# Pairing a minibinder with a strand of PhnB

The target was PhnB, a putative glyoxalase superfamily protein from Pseudonocardiaceae; the sequence used may be a single domain of it. The binding site was a stretch of β-strand and the loop position just beyond it.

Target sequence: MIWPCLMYRDAEAARVFLTEVFGFTEKVTVRDGDRIAHAEVAWPEGGGIMYGTVGNHPDYPQQVPGTQWVCVYTKDPDAVHERAVAAKATVMTEPYDAEYGARNVAIADSEGNVWTFGTYQGA

Starting minibinder, 91 residues: GRPRRVVRFKDLSDSSLLAELDPDGDSTTELDEDGNTFTFTVTDDDDDTVTITATVTDADGDTDTLTIDRTDPGLWHSVFYWNGIVIELVN

Co-folded model of the target and the binder:
């Protein structure tokens, strides 16, 4: 299992976006005071990510927020799209059917990371 | 017989066990050799969520708090590091 790690400038806003707009399930939230130091969310159809606030790991290579591209399997990309539209999120690519037999949508999160939700589960 | 869920708090420097708490509202207070006071609380919330709170007050009276909210769908194995404390979720 692989857990991508995303860094946000405003991790609380990201938490709300990931859970309420995309539909991730919260698993762990670690707050140092009122700032999210580390969090984990799971995708209901498998997998998940870790995320936190920029600067929590000053001795690591610094991730530039908003530069990541994540692909997520879902049997219903249109449902994610509907939530994204209702939340006035940025839709990078409208739902479409790809020639390899998958349906995809791409949506930017609260800080500009691109998330592709599609019916293709990988080879 | 199912495994017992516990939270262990250890001193990072020597791995000594400072506290072992059940997720049922247990709380304990420990003092280290530098005059820091640690308070550890583990609460079992509704819907499989466990809240772990660790608070340290240093000798000058300054306080720092770590809060971990964990939803456990059957996996209870995690390690966290904070202010010289190792926090282990074990079953």
């Amino acid at each position: 299992m692989i857990w991508p790690c995303l860094m946000y400038r405003d991790a609380e806003a990201a938490r709300v976006f990931l859970t309420e707009v995309f539909g991730f399930t919260e698993k762990v939230t670690v707050r140092d005071g009122d700032r999210i130091a580390h969090a984990e969310v799971a995708w209901p159809e498998g997998g998940g990510i870790m995320y936190g606030t920029v600067g929590n790991h000053p001795d690591y290579p610094q991730q530039v927020p908003g530069t990541q591209w994540v692909c997520v399997y879902t049997k219903d990309p249109d449902a994610v799209h509907e939530r994204a539209v209702a939340a006035k999120a940025t839709v990078m690519t409208e739902p479409y059917d790809a020639e390899y037999g998958a349906r995809n949508v791409a949506i930017a999160d609260s800080e500009g990371n691109v998330w592709t939700f599609g019916t293709y589960q990988g080879a | 017989g199912r495994p017992r869920r516990v939270v262990r708090f250890k001193d990072l420097s020597d791995s000594s066990l400072l506290a072992e708490l059940d997720p049922d509202g247990d709380s304990t207070t420990e003092l280290d050799e530098d005059g820091n006071t640690f308070t550890f609380t583990v609460t079992d919330d509704d819907d499989d969520t466990v809240t772990i709170t660790a608070t340290v007050t240093d000798a000058d009276g300054d306080t720092d708090t770590l809060t971990i909210d964990r939803t456990d769908p059957g996996l209870w194995h995690s390690v966290f590091y904070w202010n010289g404390i190792v926090i282990e979720l074990v079953n």

Nothing here rests on binding measurements: every structure and every effect was predicted.

In the starting model, binder strand 6 ran antiparallel to target residues E26 to G33. Binder T65, T67, D69 and T71 made backbone hydrogen bonds with target G33, R31, T29 and K27, respectively, and D69 also formed a salt bridge with R31. Between them, binder L66, I68 and R70, joined by F80 from strand 7, covered target V28 and V30. Each design was built on the best one so far, the baseline, and compared with it. Mutations always refer to the binder.

## Binder strand 6

T71->L caused a large decrease in predicted affinity. The threonine had sat at one end of the pairing, bonded through its backbone to target K27, whereas the leucine design could not be placed reliably on the target. Leucine keeps the same backbone groups, so the loss probably came from giving up a small, polar, β-branched side chain well suited to a strand.

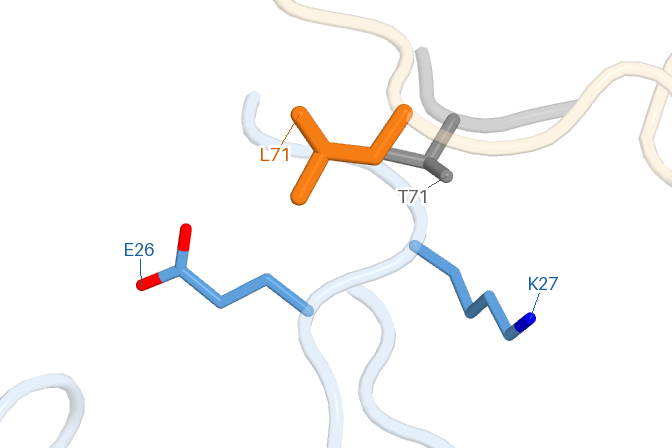
T71->L beside target E26 and K27, with the old side chain gray, the new one orange and target residues blue. Each close-up shows one of several predicted models, with close polar atoms joined by dashes; the description keeps to bonds found in a majority of the models.

I68->Y + R70->H scored far below the baseline. I68 had rested against target V30 and R70 against V28, but no dependable complex emerged with the replacements. Rigid rings may have fitted poorly over the valines, although neither mutation could be blamed individually.

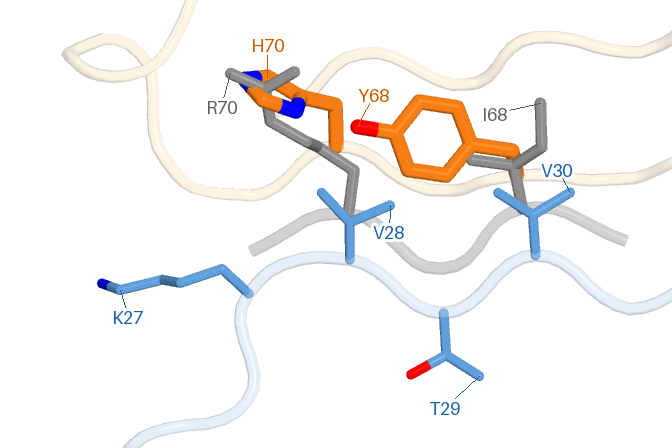
I68->Y + R70->H with target K27, V28, T29 and V30.

With T67->D + D69->H, predicted binding was reduced. The original residues had paired with the backbone of target R31 and T29, and D69 had supplied the salt bridge; the new binding mode was uncertain. An aspartate near R31 might seem attractive, but aspartate is a poor strand former, which could have outweighed its charge.

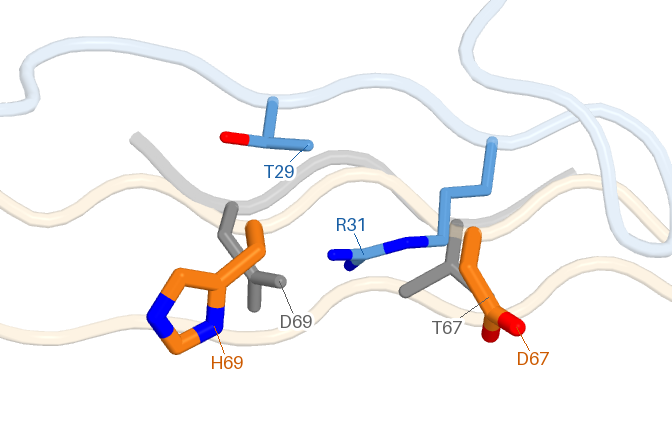
T67->D + D69->H with target T29 and R31.

The L66->A design was predicted to bind much more weakly. Leucine had reached both target V30 and D32, and with alanine the model settled on no trustworthy arrangement. A methyl group presumably could not fill the space or shield the neighboring backbone hydrogen bonds from water.

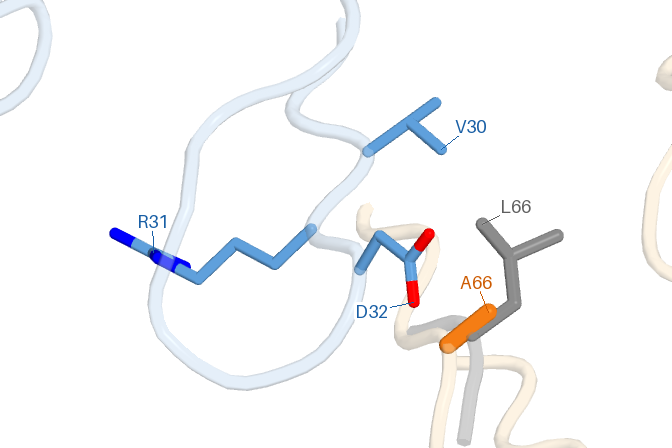
L66->A with target V30, R31 and D32.

## The loop after strand 6 and the patch over target V30

Predicted affinity increased greatly with P73->E, and this design became the baseline. Neither residue made a persistent target contact from this loop position, though a potentially repulsive approach between binder D64 and target D32 disappeared elsewhere. Removing proline may have let the loop relax and the strand seat better, but the contacts did not establish the cause.

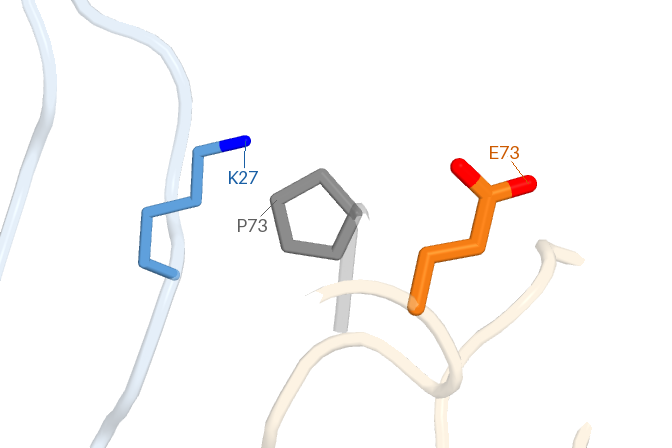
P73->E with target K27.

I68->V + F80->L greatly reduced predicted binding. Both original side chains had touched target V30, and the smaller pair gave no reliable docking. Each mutation kept a hydrophobic character while removing volume, which suggested that this patch needed enough bulk as well as the appropriate chemistry.

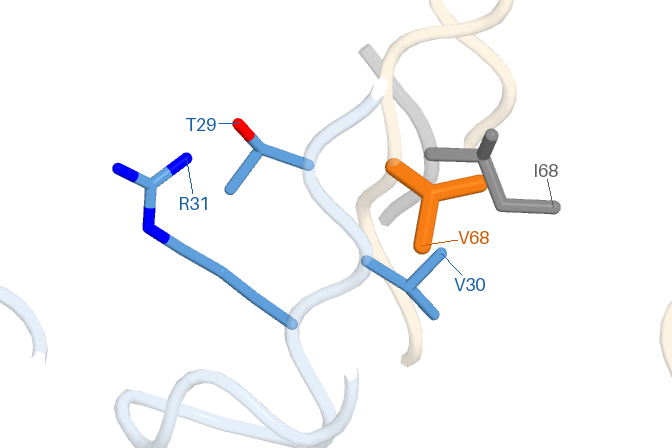
I68->V, laid onto the earlier design's pose, with target T29, V30 and R31.

## Side chains near target K27 and R31

L66->V + D69->M scored below the baseline. Where leucine had lain against target V30 and D32, valine only grazed V30 and R31. Methionine kept the backbone bond to target T29 but lost the salt bridge, and binder D64 again approached target D32. The thinner packing echoed L66->A, although this pair did not separate the possible causes.

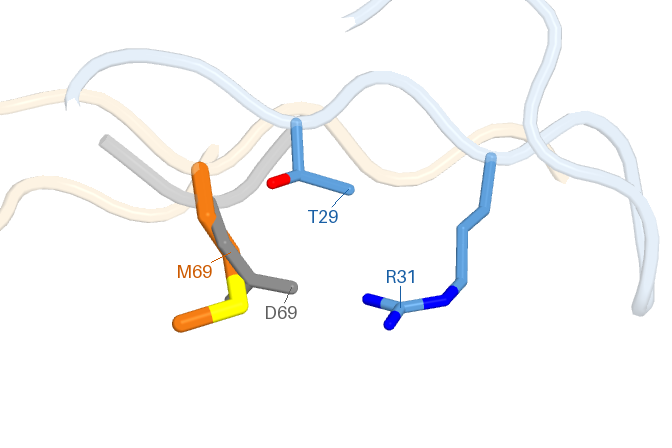
D69->M with target T29 and R31.

For T71->R, predicted affinity decreased. Arginine retained threonine's backbone bond and side-chain contact with target K27 and also reached E26, but it brought a positive charge close to that lysine. Binder E73 gained a salt bridge to K27, while the D64 approach to target D32 returned. Together with T71->L, this suggested a preference for compact threonine over longer side chains.

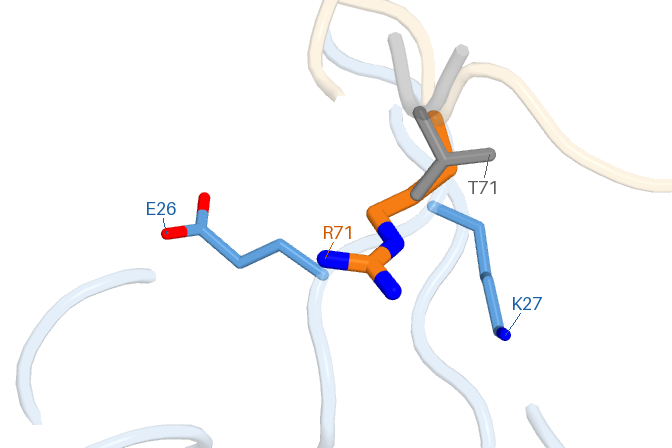
T71->R with target E26 and K27.

D69->R left predicted binding essentially unchanged, so the baseline stayed. The backbone bond to target T29 survived, and the salt bridge to R31 vanished. Since even a charge reversal was tolerated, the bridge appeared dispensable, which pointed to L66->V as the likelier problem in the earlier pair.

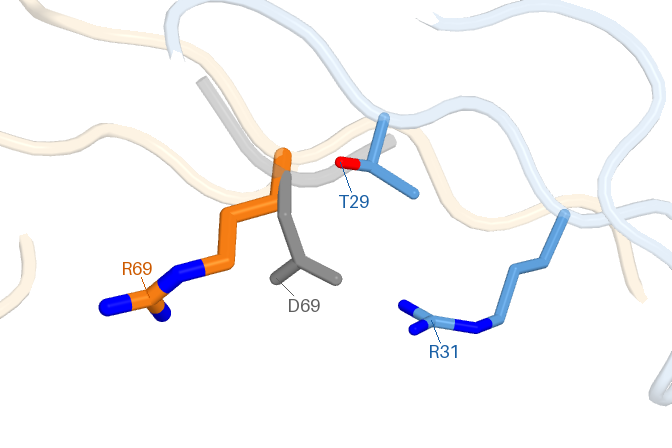
D69->R with target T29 and R31.

L31->V + D69->E improved predicted binding, and both mutations were carried forward. Binder position 31, in strand 3, had no regular target contact before or after. Glutamate kept aspartate's backbone bond to target T29 and its salt bridge to R31. Its longer reach and greater strand propensity may have helped, but so may the valine within the binder's fold.

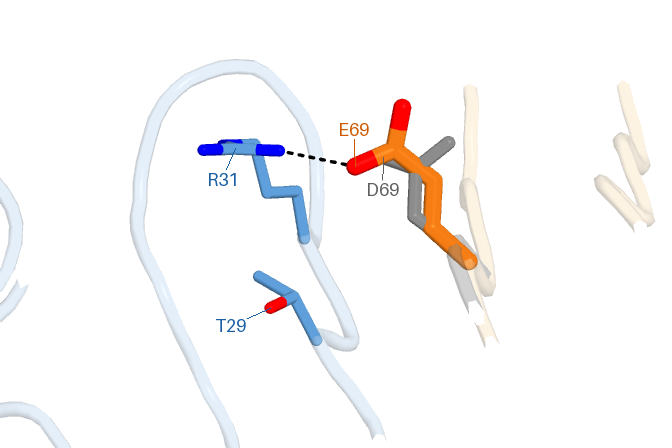
D69->E with target T29 and R31.

## The middle of the paired strands

The T67->D + R70->T design was predicted to bind far more weakly. Position 67 kept its backbone bond to target R31, yet the aspartate formed no salt bridge. Threonine at 70 exchanged arginine's packing against target V28 for a hydrogen bond to the K27 backbone, and binder L75 newly touched target E40. Those additions apparently could not offset a poorer strand residue, an uncovered valine, or both.

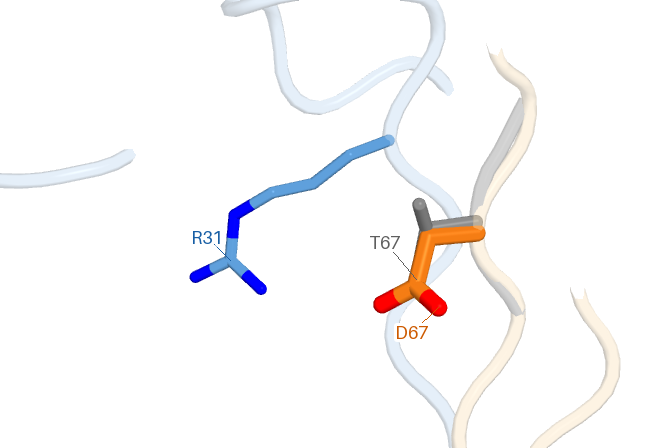
T67->D with target R31.

A large drop in predicted affinity followed T67->D + F80->L. The backbone bond to target R31 persisted, and leucine touched V30, as phenylalanine had, along with H38. Binder W76 also met target W3, and binder S78 hydrogen-bonded to target E40. The contacts did not explain the drop. Both mutations had appeared in other lower-scoring designs, but never alone.

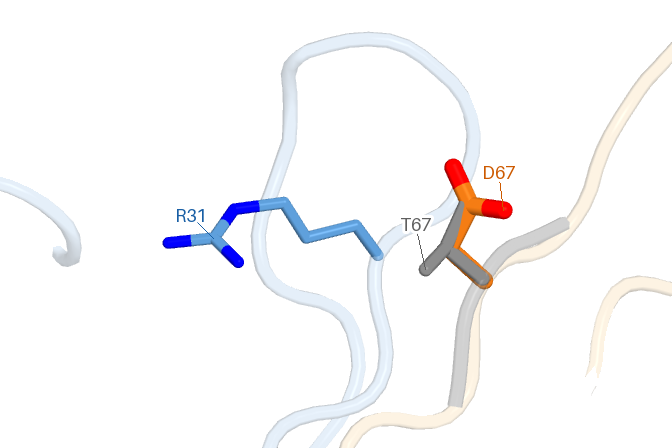
T67->D with target R31.

I68->K + E69->I scored well below the baseline. Isoleucine's contact with target V30 and glutamate's bonds to T29 and R31 gave way to an unresolved binding mode. Because position 69 had tolerated losing its negative charge, the stronger suspect was lysine at 68, which would be costly to bury against a valine.

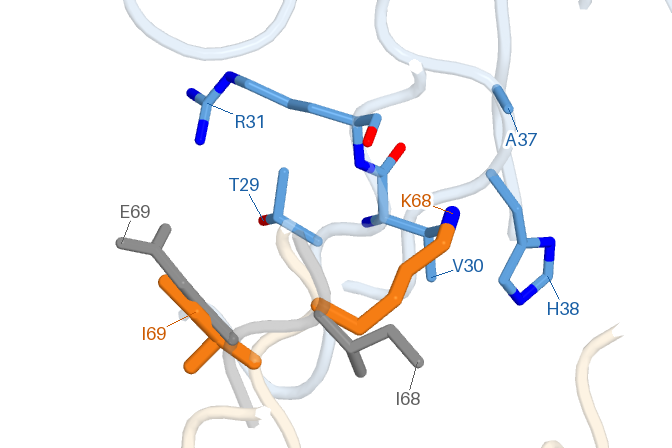
I68->K + E69->I, laid onto the earlier design's pose, with target T29, V30, R31, A37 and H38.

## The binder's scaffold and the flanks of the pairing

With A19->S, predicted binding was sharply reduced. Neither residue made lasting contact with the target from strand 2, and the only interface change was a new salt bridge between binder E73 and target K27. That did not account for the result; the added hydroxyl may instead have disturbed the binder's own packing.

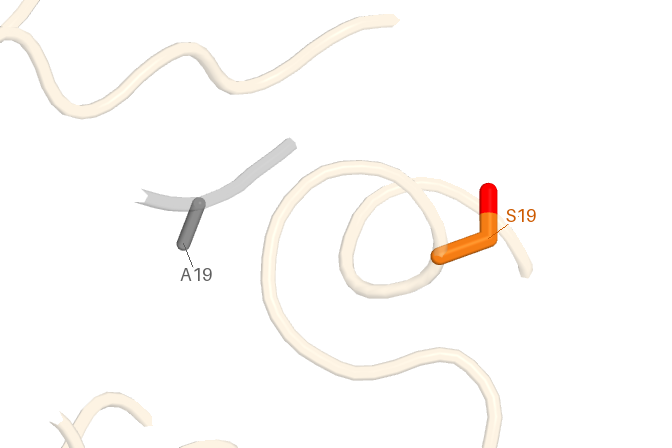
A19->S, with the old binder laid onto the new pose and no target residue close enough to be drawn.

T65->Y + T67->Y lowered predicted affinity substantially. Both positions kept their backbone bonds. Y65 additionally leaned on target G33 and hydrogen-bonded to its backbone and to D34, while Y67 lay against target R31. Meanwhile, binder E69 lost its salt bridge to R31. Because that bridge had seemed dispensable, its loss was an incomplete explanation, and the bulky rings may also have strained the pairing.

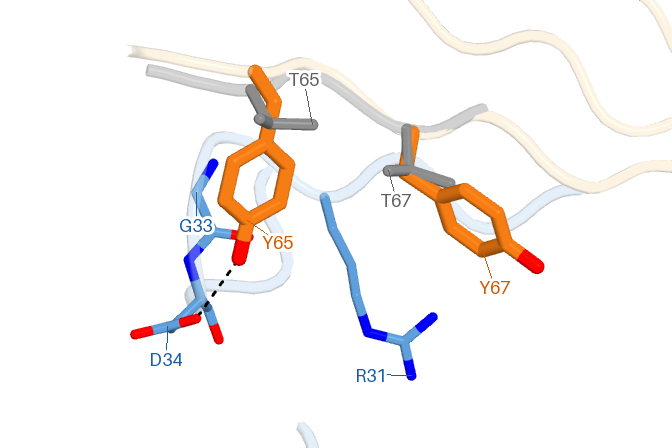
T65->Y + T67->Y with target R31, G33 and D34.

The R70->K design was predicted to bind more weakly. Lysine preserved the positive charge and the contact with target V28, and binder E73 picked up the salt bridge to target K27. With no contact lost, the cause was unclear, but arginine's broad, flat guanidinium group may have offered packing or hydrogen bonding that lysine could not match.

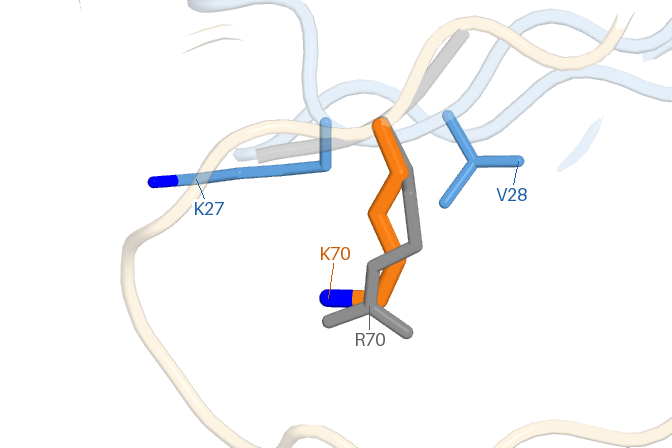
R70->K with target K27 and V28.

T63->E + D64->S scored above the baseline and replaced it. These positions at the start of strand 6 had no sustained target contact in either design, but binder W82 gained a hydrogen bond to target D32. Removing the aspartate that had approached D32 in some earlier models may have eased repulsion, although the share of each mutation remained unknown.

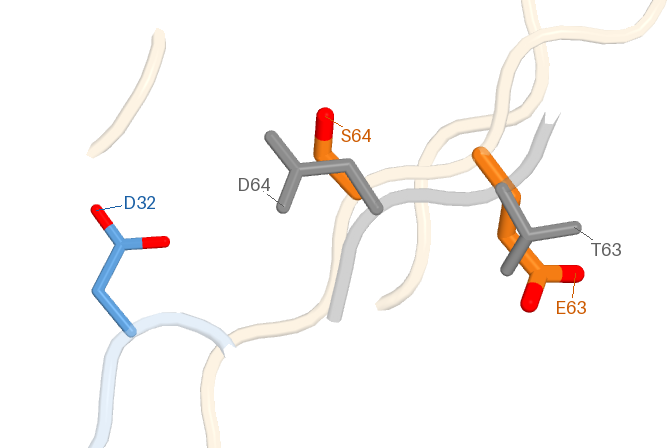
T63->E + D64->S with target D32.

Predicted affinity decreased steeply with D46->T + R70->V. Position 46, in strand 4, had no consistent target contact with either residue. Valine still touched target V28, as arginine had, but the bond from binder W82 to target D32 disappeared. The result agreed with a preference for arginine at 70, though D46->T could also have contributed.

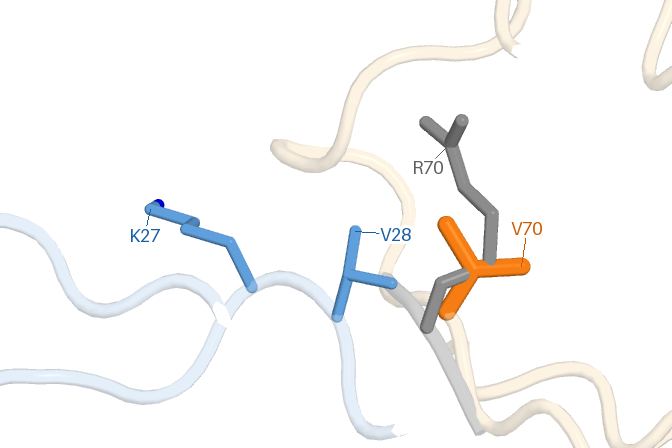
R70->V with target K27 and V28.

## The whole interface

The best design overall carried L31->V + T63->E + D64->S + D69->E + P73->E. It was predicted to bind far more tightly than the starting design, and its interface was modelled with confidence.

Final sequence: GRPRRVVRFKDLSDSSLLAELDPDGDSTTEVDEDGNTFTFTVTDDDDDTVTITATVTDADGDESTLTIERTDEGLWHSVFYWNGIVIELVN

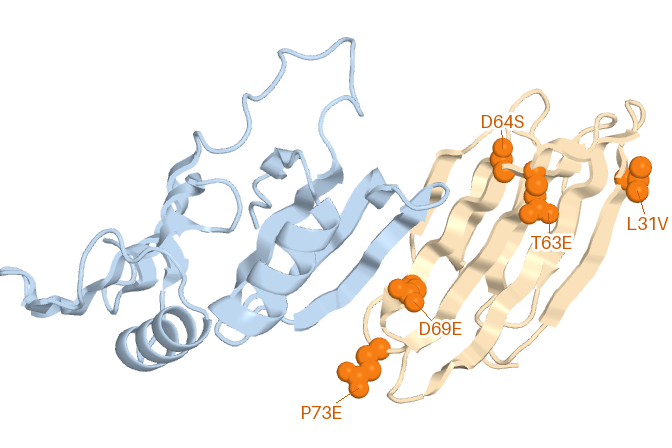
The final complex, with the target pale blue, the binder pale orange and side chains that differ from the start as orange spheres.

The predictions favored a binder that paired its backbone with target G33, R31, T29 and K27 through positions 65, 67, 69 and 71. Compact, strand-forming threonine was preferred at 71, and no design replacing it at 65 or 67 did as well. Position 69 was more permissive: the best design had glutamate bridging to target R31, but arginine was tolerated.

Over target V28 and V30, the predictions favored substantial hydrophobic side chains, namely binder L66, I68 and F80, together with arginine at 70. The evidence was most direct for L66 and R70, which were each mutated alone. Near target D32, the best design had a neutral serine at 64 and a hydrogen bond from W82. In the loop, glutamate at 73 was strongly favored over proline.

The changes to avoid, by these predictions, were smaller or charged replacements over target V30, longer side chains at 71 and serine at binder position 19, and probably aspartate at 67 or tyrosines at both 65 and 67. Extra contacts alone were a poor guide, since the salt bridge from binder E73 to target K27 appeared only in designs that scored below their baseline.